Researcher: The target is a glyoxalase-related protein domain-containing protein from Rhodobacterales.

Target sequence: MTENLPTIAQAKAMAREWRAARQQAGESLRHGAALEHVARQLGFRDWNLCAAMLSQAEAQRYQPGQVVRGRYLSQPFSARVLRATAVEGRVGWVRLELDLEVPVDVVTSQRFSSFRRRVNGVIGPEGFSREQTSDGQPHLVIDP

Starting minibinder: SKEEEKRAKEKIKYLSSEGMKVFFDYMYDEDAAGDEEDRKEALKKLESLLKQLESIPTNSKSLKLAIENIERMIRILRAQ

Predicted complex (target, then binder):
Amino acid sequence: MTENLPTIAQAKAMAREWRAARQQAGESLRHGAALEHVARQLGFRDWNLCAAMLSQAEAQRYQPGQVVRGRYLSQPFSARVLRATAVEGRVGWVRLELDLEVPVDVVTSQRFSSFRRRVNGVIGPEGFSREQTSDGQPHLVIDP
Amino acid sequence: SKEEEKRAKEKIKYLSSEGMKVFFDYMYDEDAAGDEEDRKEALKKLESLLKQLESIPTNSKSLKLAIENIERMIRILRAQ
């Protein structure tokens, strides 16, 4: 079995459940203390090390050659993953380099077009970028 | 009218951006509490934003995408 580590979402859920039980018993605990508890339960020295390992596992969900679907600049795409790397300092975030089957127009001008086949983006574990287009949409969305 | 369409576009942009802020603040703020009360509060905010988007009388693509994004965010938080 190669799955002896939870996902980031699962680890945070474990921390949330542990903290809620302690608070229901009258203890005042910070979220950070719950994360440290979960890290030690998983066999890590601290949450910083645990989070680094879990973030690496998140990036490994995307293999070179894998096909993903989503939206880029609000345009639907299908793409092959060229590279996926964990983002240092942002737990669970993945930098993706994608090769699009159909190029997308990255220029919003009515007069000009600029089509891109290669797209880079950074997404969280749930598949959304934090960056937004000018109309408030996520810049990059990866479908589950 | 032209003024009504401009207000709708600006409202869609505002509501969509607020939804993203609520979602990312809950999901990814490493210093914030991720407890059940925070989740319920984020859900209430997202549900309110969804209702406001759904009340906008337009068929624009941007409205449809904003609704779809917030609906996905709500599903994610409910599954936590």

Modeller: Every structure and change in binding described here is predicted, not measured.

Researcher: Binder A33, in helix 2, only grazes the target's R19 and H31. What does A33V do?

Modeller: The predicted effect is negative, so the starting design remains the parent. The valine's backbone hydrogen-bonds to target R16, and binder E30 gains links to target K12 and R16, but binder M20 loses target Q137. The branched side chain may shift the fit unhelpfully.

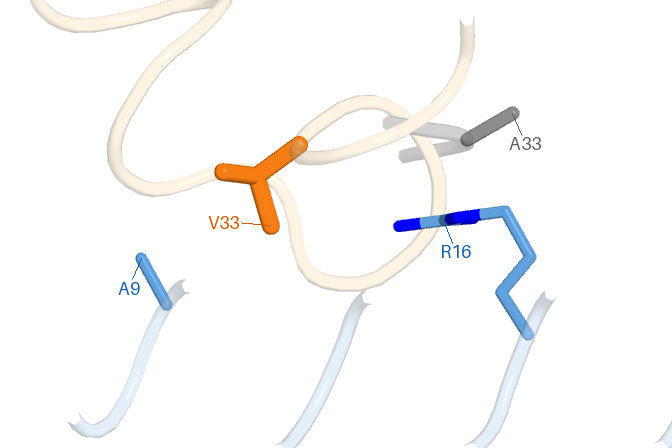
A33V near target A9 and R16, with the old binder overlaid on the new pose, the old side chain gray, the new one orange and target residues blue. Each close-up shows one of several predicted models, with close polar atoms joined by dashes; the text counts only contacts that most of the models share.

Researcher: Next door, binder G34 just brushes target R16. What about G34L?

Modeller: This mutant ranks higher and becomes the parent. Leucine rests against the target's helical residues K12, A15, H31 and L35, and binder D31 gains contact with target H31. Filling space that glycine left empty probably outweighs binder R39 coming near the like-charged target R16.

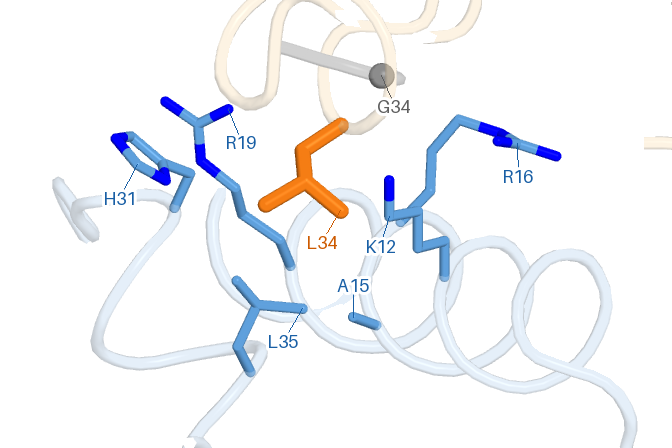
G34L with target K12, A15, R16, H31 and L35.

Researcher: Binder M20, in helix 1, lies against target Q132, Q137 and P138. How does M20N fare?

Modeller: It is predicted to be strongly deleterious. Asparagine hydrogen-bonds to target Q132 and the G136 backbone, while binder S16 and K61 lose their bonds to the target backbone. A short polar group seems a poor substitute for methionine's nonpolar reach.

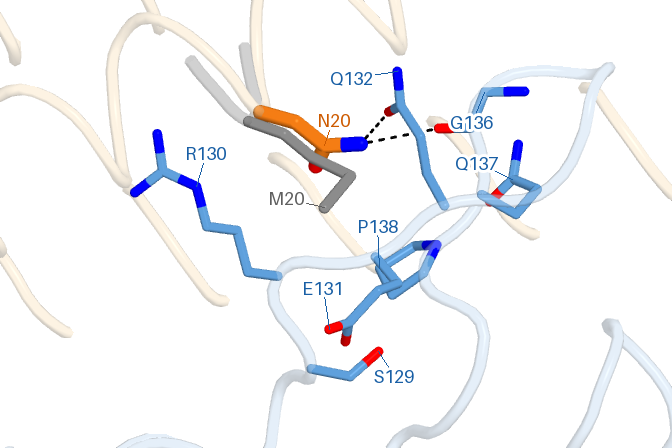
M20N with target Q132, G136, Q137 and P138.

Researcher: In the parent, S16 on helix 1 hydrogen-bonds to the backbone of target G136. What happens with S16I?

Modeller: The swap is computed to be favorable and joins G34L in the parent. Isoleucine lies against target G136 and Q137, while binder L65 and N69 gain packing on target Q137 and P138, respectively. Covering this loop apparently repays the lost hydrogen bonds, including that from binder S17 to target Q132.

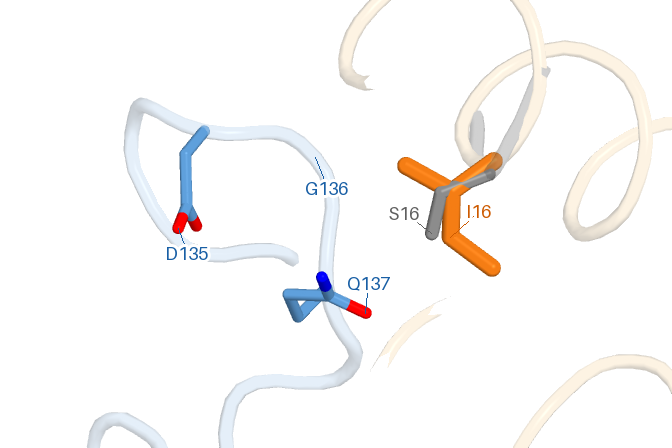
S16I with target D135, G136 and Q137.

Researcher: Binder D31, in helix 2, leans on target H31. And D31L?

Modeller: It ranks far lower, and the mutant cannot be placed reliably on the target. Aspartate's charge or its influence on the local fold may matter, but there are no trustworthy contacts to show which.

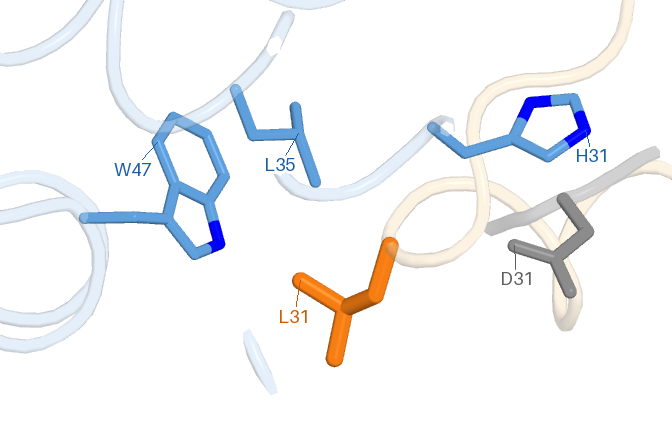
D31L overlaid on the parent's pose, with target H31, L35 and W47.

Researcher: With I16 in place, binder M20 touches target Q132 and P138. What does M20N do on this parent?

Modeller: The predicted effect is again strongly negative, this time with no dependable binding arrangement. Both backgrounds suggest that the position needs methionine's length and nonpolar character.

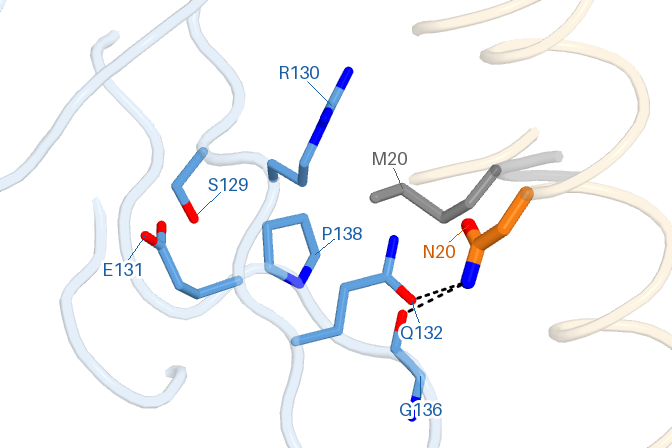
M20N with target R130, Q132, G136 and P138.

Researcher: Binder M73, in helix 4, sits against target F128. How about M73Y?

Modeller: That is predicted to be severely damaging, and the binder's placement becomes uncertain. A rigid ring with a hydroxyl may not fit where flexible methionine can mould itself to the phenylalanine.

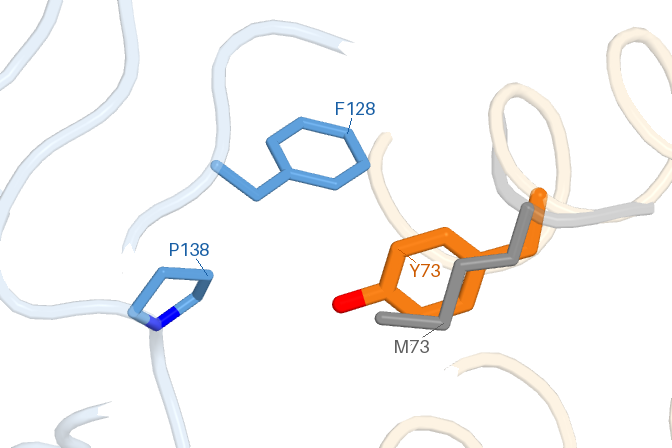
M73Y with target F128 and P138.

Researcher: The backbone of binder A33 now hydrogen-bonds to target R16. What comes of A33Q?

Modeller: It is predicted to be neutral, so the parent keeps alanine. Glutamine meets target H31, and binder D29 forms a salt bridge with target R16, but binder L34 loses target A15, H31 and L35. The gains and losses plausibly cancel.

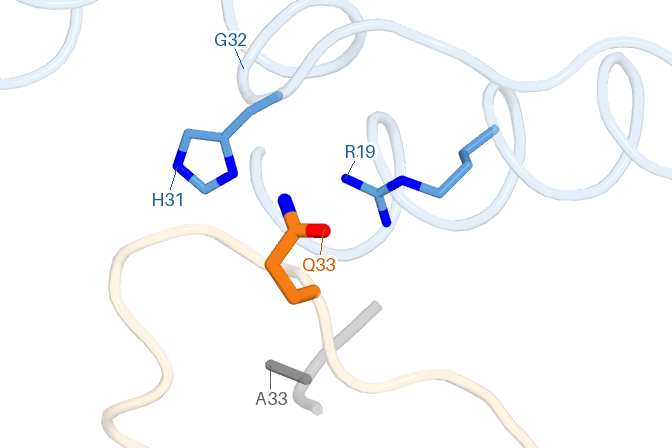
A33Q near target R19, H31 and G32, with the old binder overlaid on the new pose.

Researcher: Binder F23, in helix 1, contacts target E126 and F128. What is expected for F23N?

Modeller: It is computed to be highly unfavorable, and no reliable complex emerges. A small amide probably cannot replace the broad aromatic surface that meets target F128.

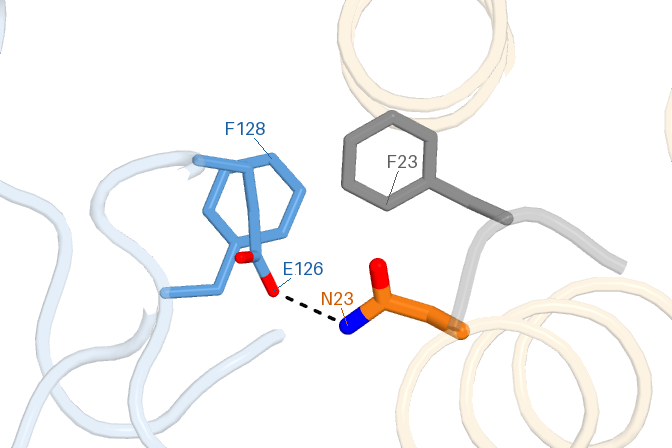
F23N with target E126 and F128.

Researcher: Binder N69, in helix 4, touches target F128 and P138 and hydrogen-bonds to Q137. And N69S?

Modeller: The mutant ranks lower. Serine bonds to target R71 instead, giving up asparagine's contacts, and binder L65 loses target Q137. The shorter side chain seems unable to supply packing and hydrogen bonding together.

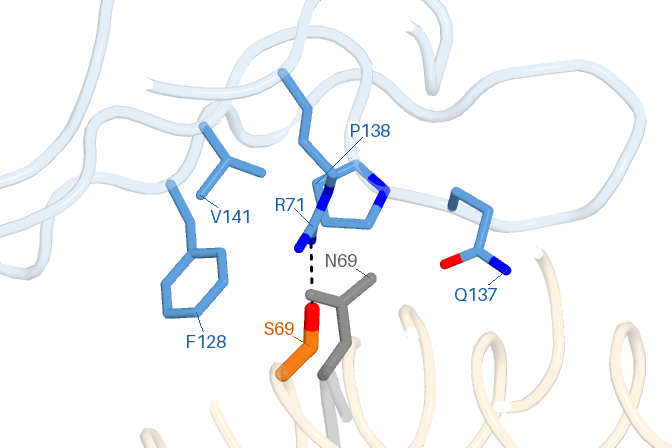
N69S with target R71, F128, Q137 and P138.

Researcher: Binder L34 nestles among target K12, A15, R16, H31 and L35. What does L34W change?

Modeller: The swap is predicted to be tolerated, with no clear gain, so leucine stays. Tryptophan still touches target K12, R16 and H31 and adds a bond from its backbone to R16, but loses A15 and L35. Extra bulk appears to buy nothing here.

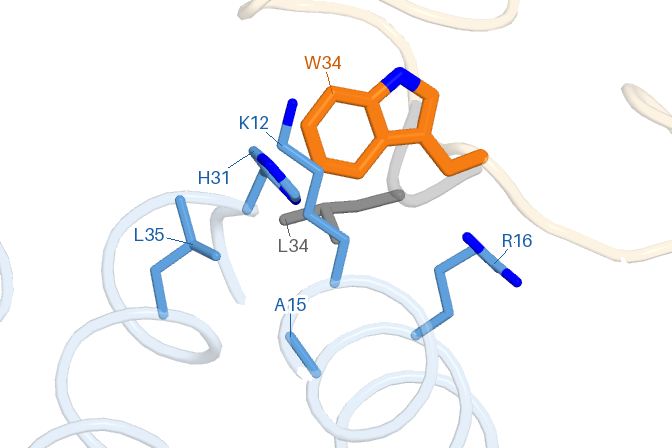
L34W with target K12, A15, R16, H31 and L35.

Researcher: Binder R72, in helix 4, hydrogen-bonds to the backbone at target E126 and I142 and lies along F128. How does R72Q compare?

Modeller: Its predicted effect is negative. Glutamine keeps the contact with target F128 but loses the backbone bonds, and a new bond from binder N69 to target R71 does not appear to compensate. Arginine's long reach and hydrogen-bond donors probably suit those backbone carbonyls.

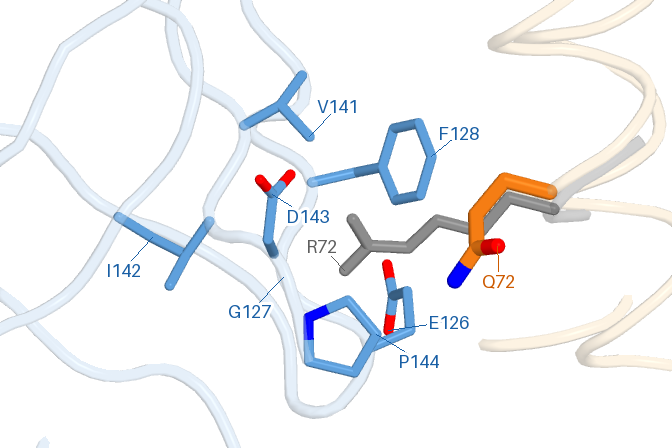
R72Q with target E126, F128 and I142.

Researcher: Back at binder L34, on the target patch around A15, H31 and L35, what about L34T?

Modeller: It ranks about level with the parent, which is retained. Threonine keeps those contacts and hydrogen-bonds to target H31, though it loses K12 and R16. Binder D35 also gains a salt bridge with target R19. Polar gains may offset the smaller surface, and quite different side chains seem able to occupy this site.

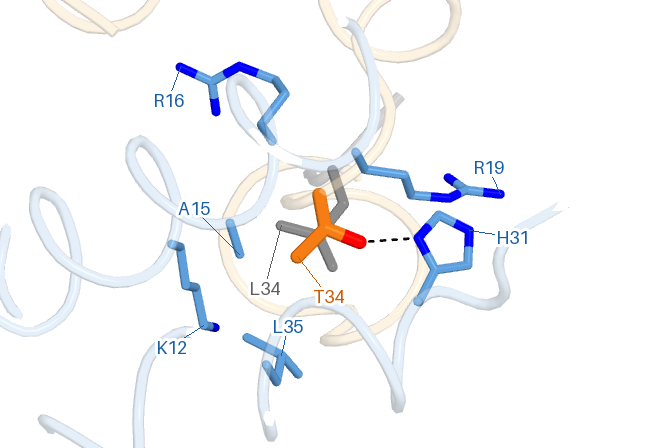
L34T with target A15, R19, H31 and L35.

Researcher: Binder E68, in helix 4, makes only glancing contact with target R71. What does E68D do?

Modeller: It is predicted to be neutral and is not carried forward. Aspartate has no persistent target contact. With the charge preserved and little contact to lose, shortening the side chain probably matters little.

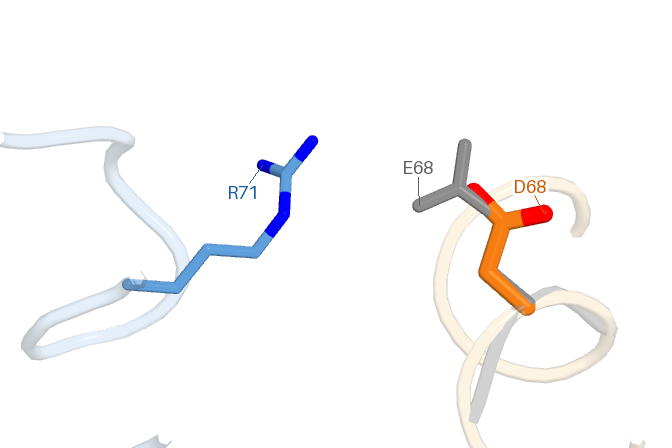
E68D with target R71.

Researcher: Binder E36, in helix 3, scarcely reaches target R16. And E36R?

Modeller: This swap is computed to be unfavorable. Arginine finds no lasting partner on the target, so direct contacts do not explain the result. Reversing the charge near the target's positive K12 and R16 is a possible cause.

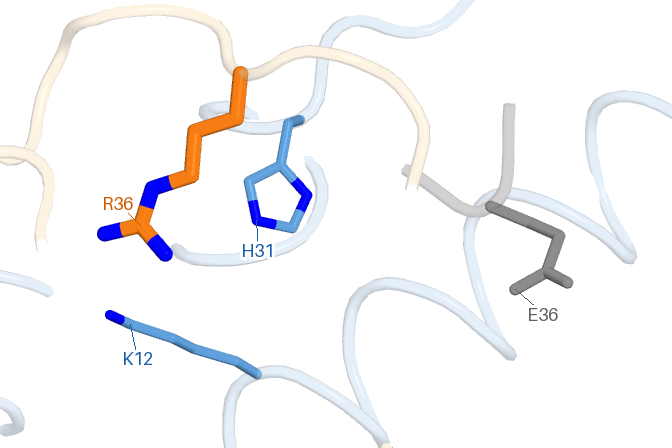
E36R near target K12 and H31, with the old binder overlaid on the new pose.

Researcher: Binder F24, in helix 1, fits against target W93, F128, S129 and R130. How does F24S fare?

Modeller: The mutant ranks far lower. Serine holds none of those contacts, and binder M27 and L34 lose target E126 and A15, respectively. Removing the ring likely leaves a gap and disturbs the wider fit.

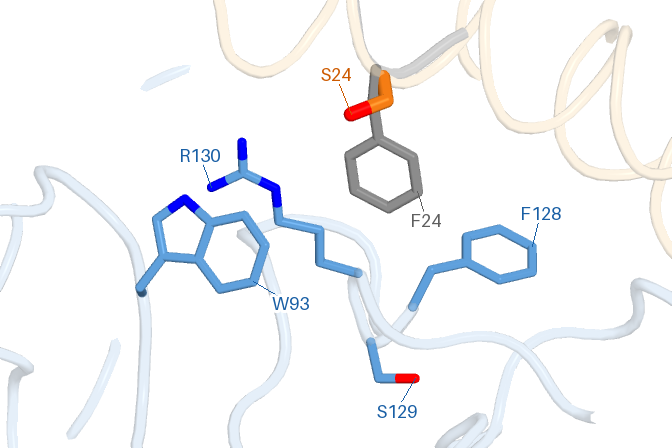
F24S with target W93, F128, S129 and R130.

Researcher: Binder A66, in helix 4, lightly touches target Q137. What happens with A66N?

Modeller: It is predicted to be strongly deleterious. Asparagine hydrogen-bonds to target Q137, but binder I16, F23 and L34 lose their packing on target Q137, F128 and A15, respectively. The larger polar group may crowd a tight space.

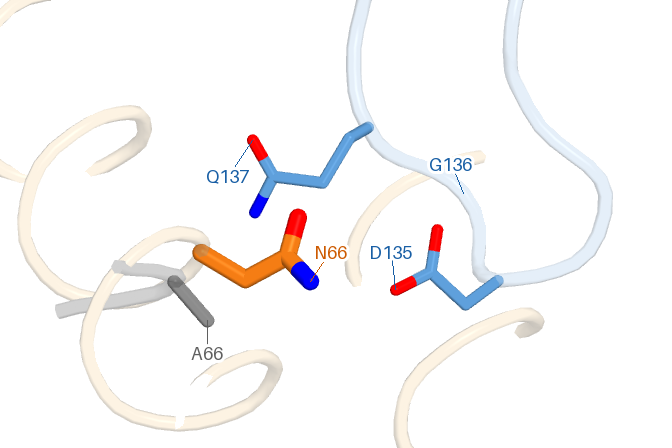
A66N with target D135, G136 and Q137.

Researcher: Which design comes out best overall?

Modeller: The S16I/G34L mutant, which ranks far higher than the start and has a confidently predicted interface.

Final sequence: SKEEEKRAKEKIKYLISEGMKVFFDYMYDEDAALDEEDRKEALKKLESLLKQLESIPTNSKSLKLAIENIERMIRILRAQ

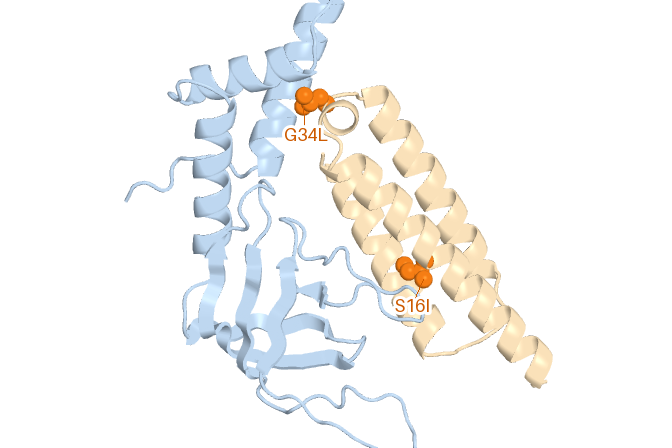
The whole S16I/G34L complex, with the target pale blue, the binder pale orange and the changed side chains as orange spheres.

Researcher: What does this target want from a binder?

Modeller: The predictions favor nonpolar coverage of the target loop running from E126 to P138. On the binder, that means aromatic rings at 23 and 24, flexible methionines at 20 and 73, and a hydrophobic side chain such as isoleucine at 16. Polar residues are favored where they both pack and hydrogen-bond, as binder N69 and R72 do around target F128.

At the target's helical patch around A15, H31 and L35, the predictions favor giving binder position 34 a side chain. Leucine ranks above glycine, and threonine and tryptophan do about as well as leucine. They also favor keeping the binder's acidic D31 and E36 and its small A66, although the reasons are less certain.

The binder swaps to avoid are small polar residues at 20, 23 or 24, shorter side chains at 69 or 72, tyrosine at 73, valine at 33 and arginine at 36. In these models, a new hydrogen bond seldom makes up for lost packing on the target loop.